# Designing a minibinder against LSm3

The target is U6 snRNA-associated Sm-like protein LSm3, a subunit of the ring-shaped, RNA-binding LSm complexes of eukaryotes. The site lies mostly on its β-strands, where hydrophobic side chains sit among charged and polar ones.

Target sequence: MADETEQVPAINVKEPLDLIRLSLDERIYVKMRNERELRGRLHAYDQHLNMVLGEAEETVTTVEIDEETYEEVYRTTKRNISMLFVRGDGVILVSPPSMRAPI

Starting minibinder, 83 residues: GETETITLTINDKEFRNILYVIMRVLLYAMDNKPPEVTKVILIIKHDGVDYPFTLDFADLGDPDLDVIKPDDEAALKAVKINN

All structures and binding effects described here come from computation, not experiment. Each round makes one substitution in the parent, the best binder so far.

## The binder's loop and helix 2

Round 1 makes D62N, which is predicted to be harmless, with no clear gain. In the parent, this loop aspartate forms a salt bridge with target R36 and a hydrogen bond to target N34. The neutral asparagine gives up both but still rests against R36, and the salt bridge from binder R24 to target D46 also disappears. These polar links appear dispensable. The parent is kept.

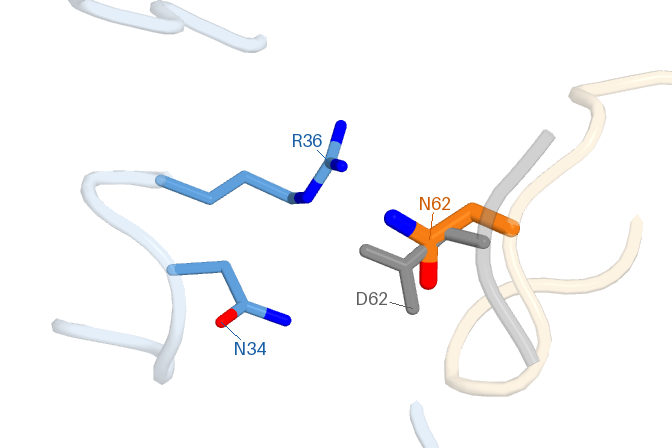
D62N beside target N34 and R36, with the old side chain in gray, the new one in orange and target residues in blue. Dashes in these pictures mark polar contacts in a single prediction; the text follows the consensus of the predictions, so the two can differ.

In round 2, M23W is predicted to be severely damaging. M23 extends from helix 2 into a patch formed by target A44, Y45, D46, N50, M51, V52 and F85. With tryptophan, no reliable binding arrangement emerges. A flexible methionine can probably follow this surface in a way that a large, rigid indole cannot.

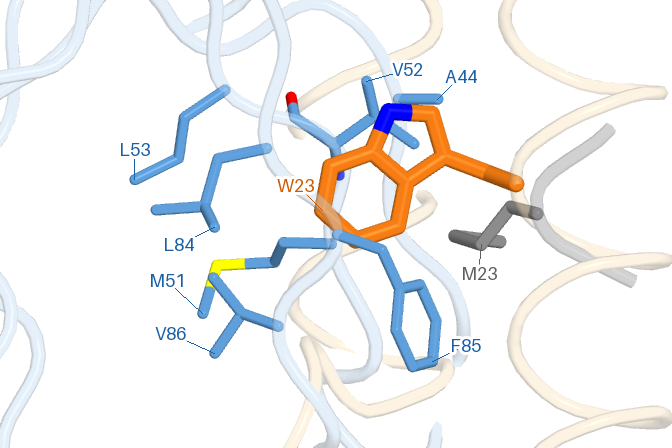
M23W laid onto the parent's pose, near target A44, M51, V52 and F85.

## Strand 4 along the target's sheet

Round 3 tries L65A, which underperforms badly in silico. L65, on binder strand 4, nestles among target L38, L84, V86 and R36. The alanine variant cannot be placed on the target with confidence, plausibly because a methyl group leaves most of this largely hydrophobic pocket empty.

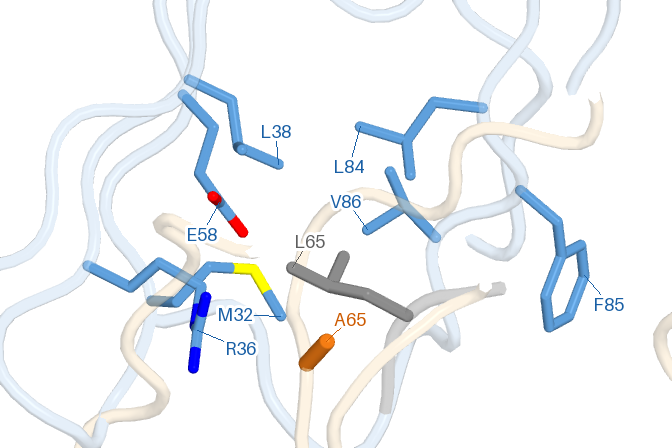
L65A superimposed on the parent's pose, among target R36, L38, L84 and V86.

I68Y, in round 4, is predicted to be very harmful. Binder I68 pairs its backbone with that of target M83, while its side chain lies against target V52, M83 and F85. The variant has no dependable pose. Tyrosine may be too long and too polar at its tip to replace a compact, strand-favoring isoleucine.

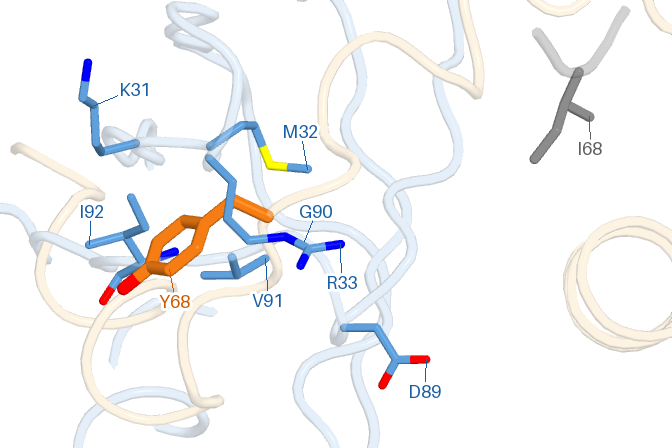
I68Y laid onto the parent's pose, with target M32, R33, D89 and G90 among the residues drawn.

Round 5 introduces L65K, and the variant falls far short of the parent in silico. Lysine makes no lasting contact where leucine met target R36, L38, L84 and V86, and binder L60 comes away from target I81. Burying a positive charge among hydrophobic residues and beside an arginine is likely to be costly.

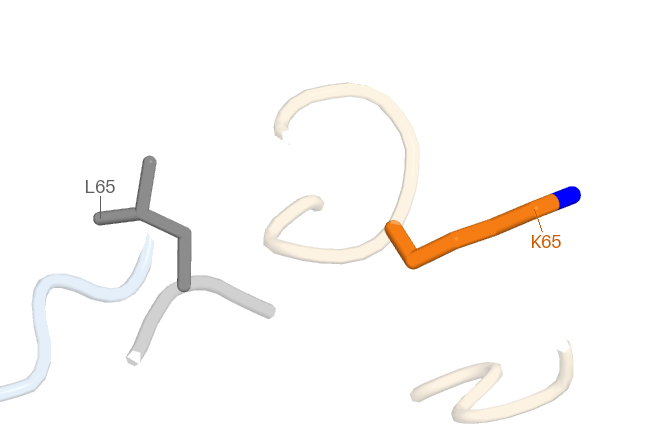
L65K with the parent laid onto the variant's pose, where no target residue is within drawing distance.

In round 6, L65F is predicted to be harmful, though less so than alanine or lysine. The ring keeps target R36, L84 and V86 but trades L38 for target E58. Elsewhere, binder D64 comes close to the like-charged target D89, and binder P70 leaves target M83. Hydrophobic character seems to preserve the pose, but the flat ring probably fits less well than a branched leucine.

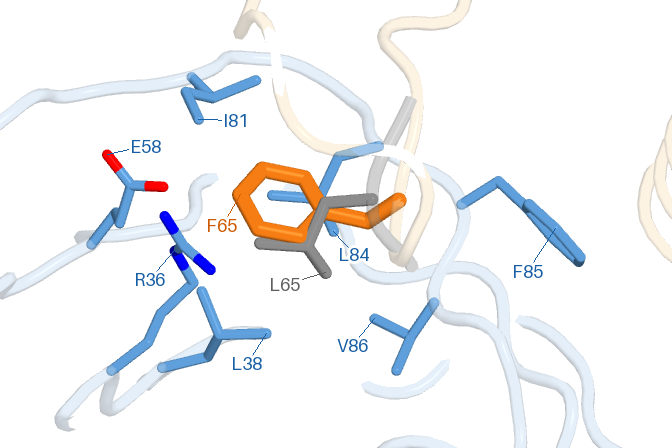
L65F among target R36, L38, E58, L84 and V86.

Round 7, I68R, is predicted to be highly damaging. No trustworthy complex remains in place of the one where isoleucine met target V52, M83 and F85. A long, charged arginine is presumably a poor partner for that nonpolar surface.

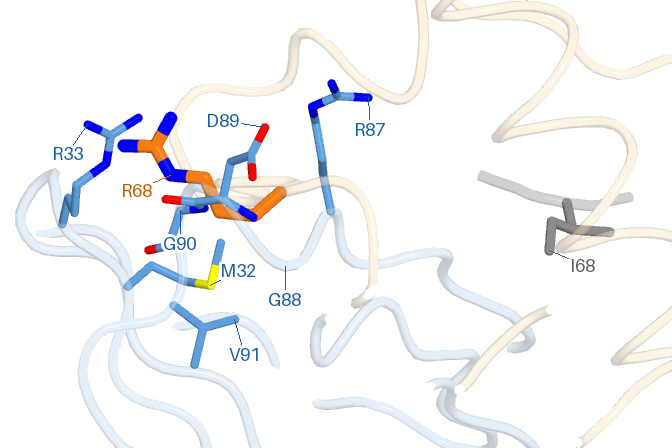
I68R superimposed on the parent's pose, near target R33, R87, D89 and G90.

## Helix, strand and loop around target I81 to V86

Round 8 places L26P in helix 2 and underperforms by a wide margin in silico. L26 leans on target F85, whereas the proline variant has no well-defined pose. Proline lacks the backbone NH that a helix needs, so the cause may be a distorted helix as well as the missing leucine.

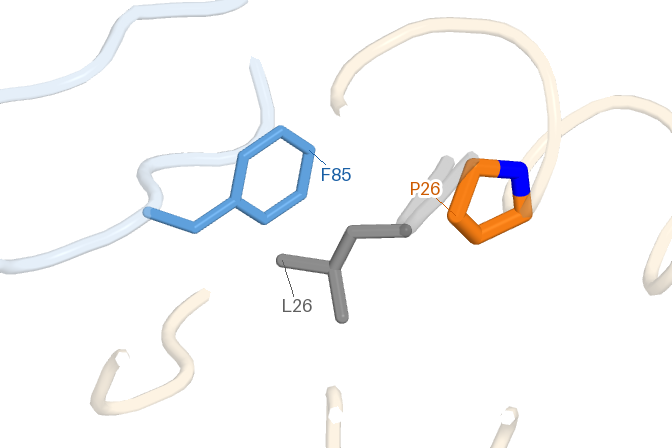
L26P beside target F85.

L65E, in round 9, is predicted to be very harmful. Leucine's packing against target R36, L38, L84 and V86 gives way to an uncertain placement of the whole binder. Glutamate could in principle pair with R36, but the penalty for bringing a carboxylate into the hydrophobic pocket probably dominates.

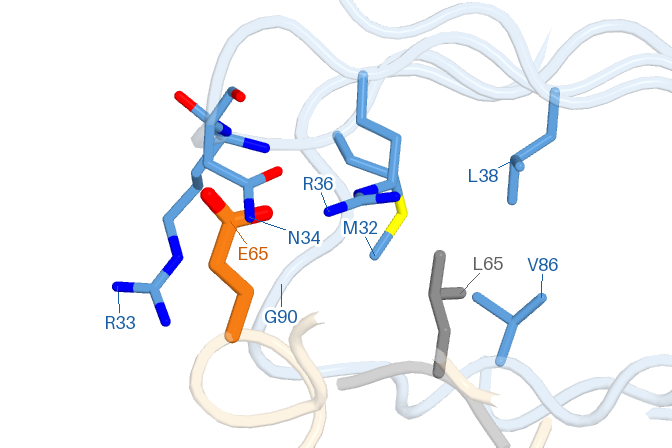
L65E laid onto the parent's pose, near target M32, R36, L38 and V86.

In round 10, P70F underperforms in silico. Proline, on strand 4, touches only target M83. Phenylalanine adds a backbone hydrogen bond to M83 and reaches target L84 and F85. The binder shifts, however, pairing its D66 with target R87 and its I68 with target F85. Binder R24 and D31 lose their salt bridges, and binder L60 leaves target I81. The new strand contacts apparently do not repay what the shift costs.

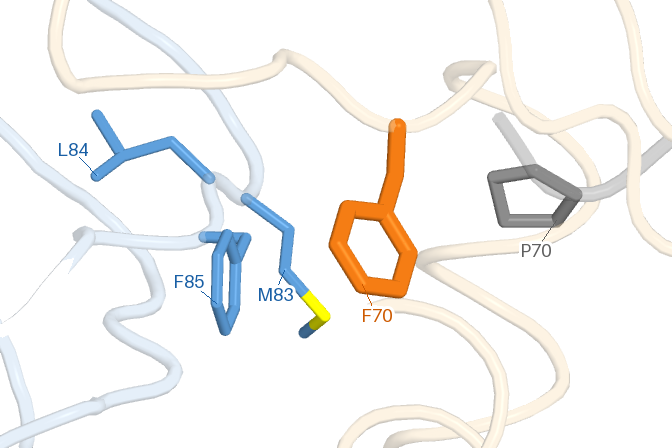
P70F with the parent laid onto the variant's pose, beside target M83, L84 and F85.

Round 11 makes L60D, which is predicted to be severely damaging. The loop leucine covers target I81, and with aspartate the binder finds no convincing position. A short, charged side chain probably cannot shield that isoleucine, even with target R79 nearby as a possible partner.

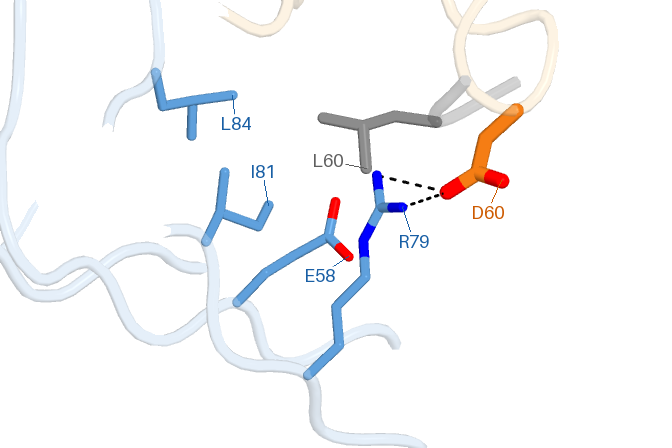
L60D near target E58, R79, I81 and L84.

With I68H, round 12 greatly underperforms in silico. Isoleucine's fit against target V52, M83 and F85 is again replaced by an unreliable pose. Histidine, tyrosine and arginine all bring polar groups and lack β-branching, so either polarity or shape could be responsible.

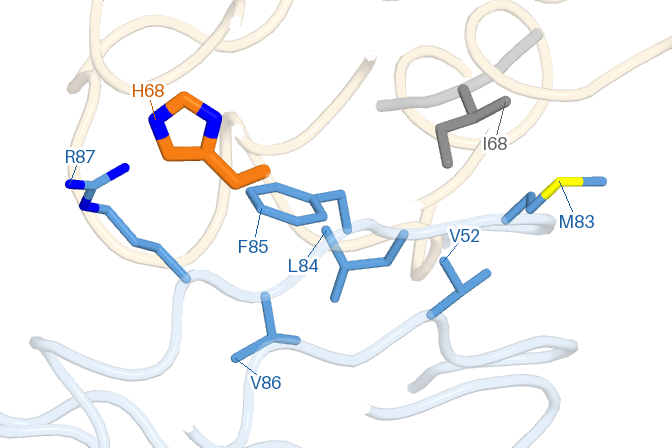
I68H superimposed on the parent's pose, near target V52, M83 and F85.

Round 13 tests L65Y, which is predicted to be harmful. Tyrosine retains leucine's partners, adds target M32 and E58, and hydrogen bonds to target R36 and E58, while binder D31 loses its salt bridge to target R87. The richer local contacts do not explain the result. As with phenylalanine, the ring may be an awkward shape for the pocket.

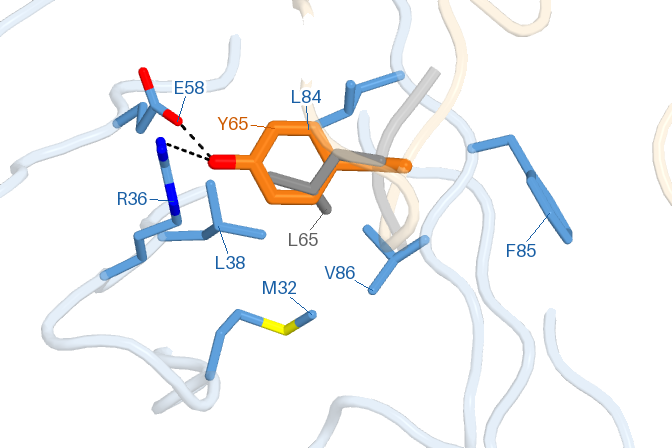
L65Y among target M32, R36, L38, E58, L84 and V86.

## The binder's helices and strand 4

In round 14, R24D outperforms the parent in silico. The helix 2 arginine forms a salt bridge with target D46, whereas aspartate holds no steady contact. Elsewhere, binder Y20 gains a hydrogen bond to the backbone of target Y45, binder D59 gains a backbone hydrogen bond to target R79, and binder L65 reaches target M32. Binder M23 and P70 lose touch with target M51 and M83, respectively. The benefit may come from a small resettling of the interface, since the local change does not account for it. The R24D variant becomes the parent.

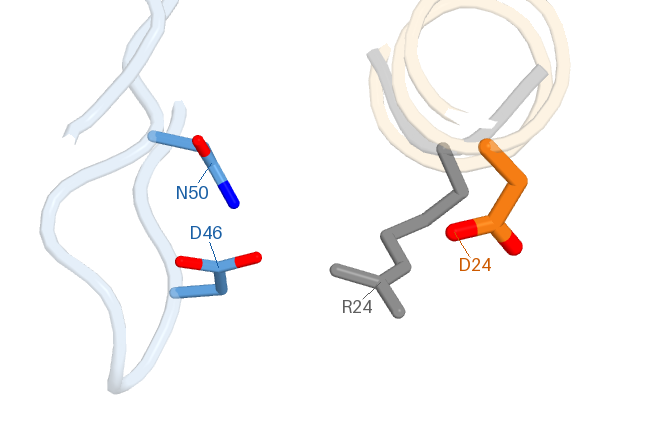
R24D near target D46 and N50.

Round 15 makes L65K in this new parent, where it is predicted to be highly damaging. Leucine sits among target M32, L38, L84 and V86, but lysine only grazes target R87. The pose moves, binder D59 loses its links to target R79, and binder D24 approaches the like-charged target D46. The pocket seems to reject a charge in either background.

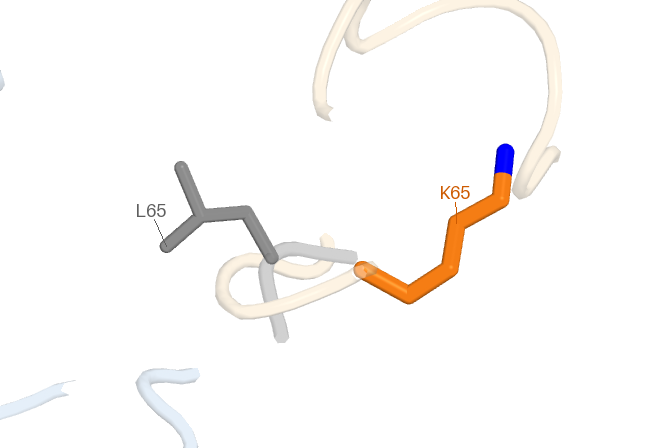
L65K with the R24D parent laid onto the variant's pose, where no target residue is near enough to draw.

V79D, in round 16, is predicted to be very harmful. Binder V79, on helix 3, rests against target M83, while aspartate merely brushes target H43 and M83. The hydrogen bonds from binder Y20, D59 and L60 to target Y45, R79 and R36, respectively, also vanish. A charge at this small hydrophobic contact may unsettle the wider interface.

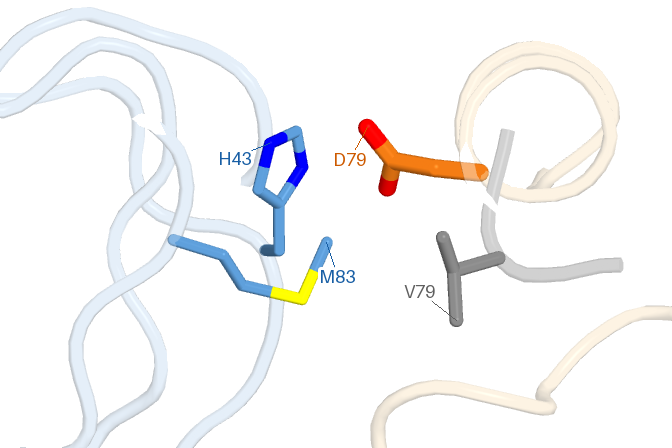
Binder V79D beside target H43 and M83.

Round 17 makes D66V, which is predicted to be advantageous and is carried forward. Both residues lie against target F85 and pair with its backbone, so the contacts alone do not explain the gain. Valine favors β-strands and is a more natural neighbor for a phenyl ring, which may steady strand 4.

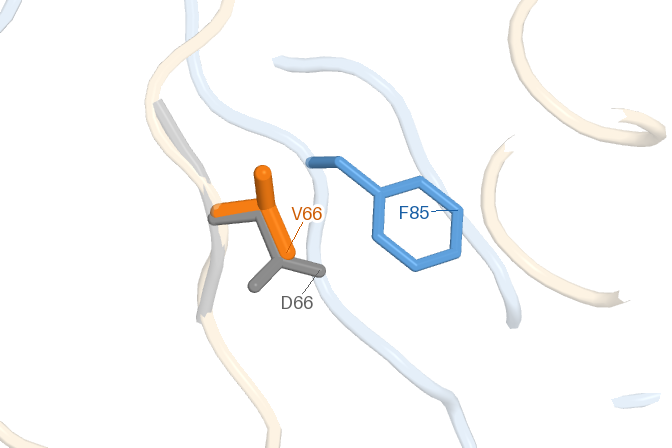
D66V beside target F85.

## What LSm3 wants from a binder

The best design carries R24D and D66V, and it far outperforms the starting binder in silico.

Its sequence: GETETITLTINDKEFRNILYVIMDVLLYAMDNKPPEVTKVILIIKHDGVDYPFTLDFADLGDPDLVVIKPDDEAALKAVKINN

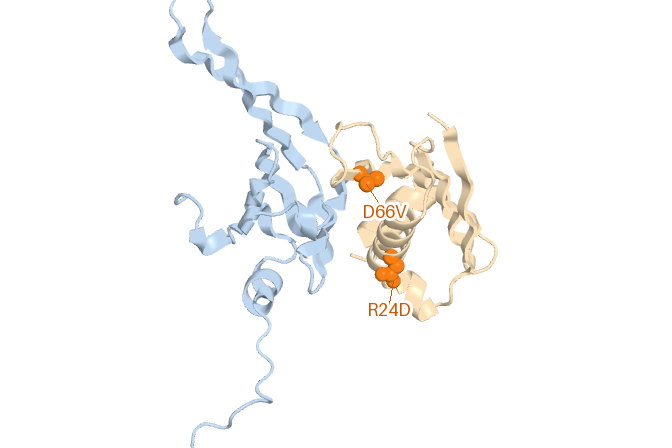
The whole final complex, with the target in pale blue, the binder in pale orange and the R24D and D66V side chains as orange spheres.

The predictions favor a binder strand that pairs with the target backbone from M83 to R87 and presents branched aliphatic side chains. Leucine is the preferred residue tried at binder position 65, facing target M32, L38, L84 and V86. Aromatic rings do worse there, and alanine or a charge far worse. Position 68 favors isoleucine over tyrosine, arginine or histidine, and position 66 favors valine over aspartate.

Around that strand, the predictions favor keeping the binder's hydrophobic supports: flexible M23 in the patch around target V52, L26 on target F85, L60 on target I81 and V79 on target M83. They disfavor tryptophan at 23, proline at 26, aspartate at 60 or 79, and the pose-shifting phenylalanine at 70.

The salt bridges tested directly appear less important, since binder D62 can be neutralized and position 24 does better as aspartate than as arginine. Predicted binding here seems to depend more on well-fitted nonpolar side chains and undisturbed strand pairing than on adding contacts.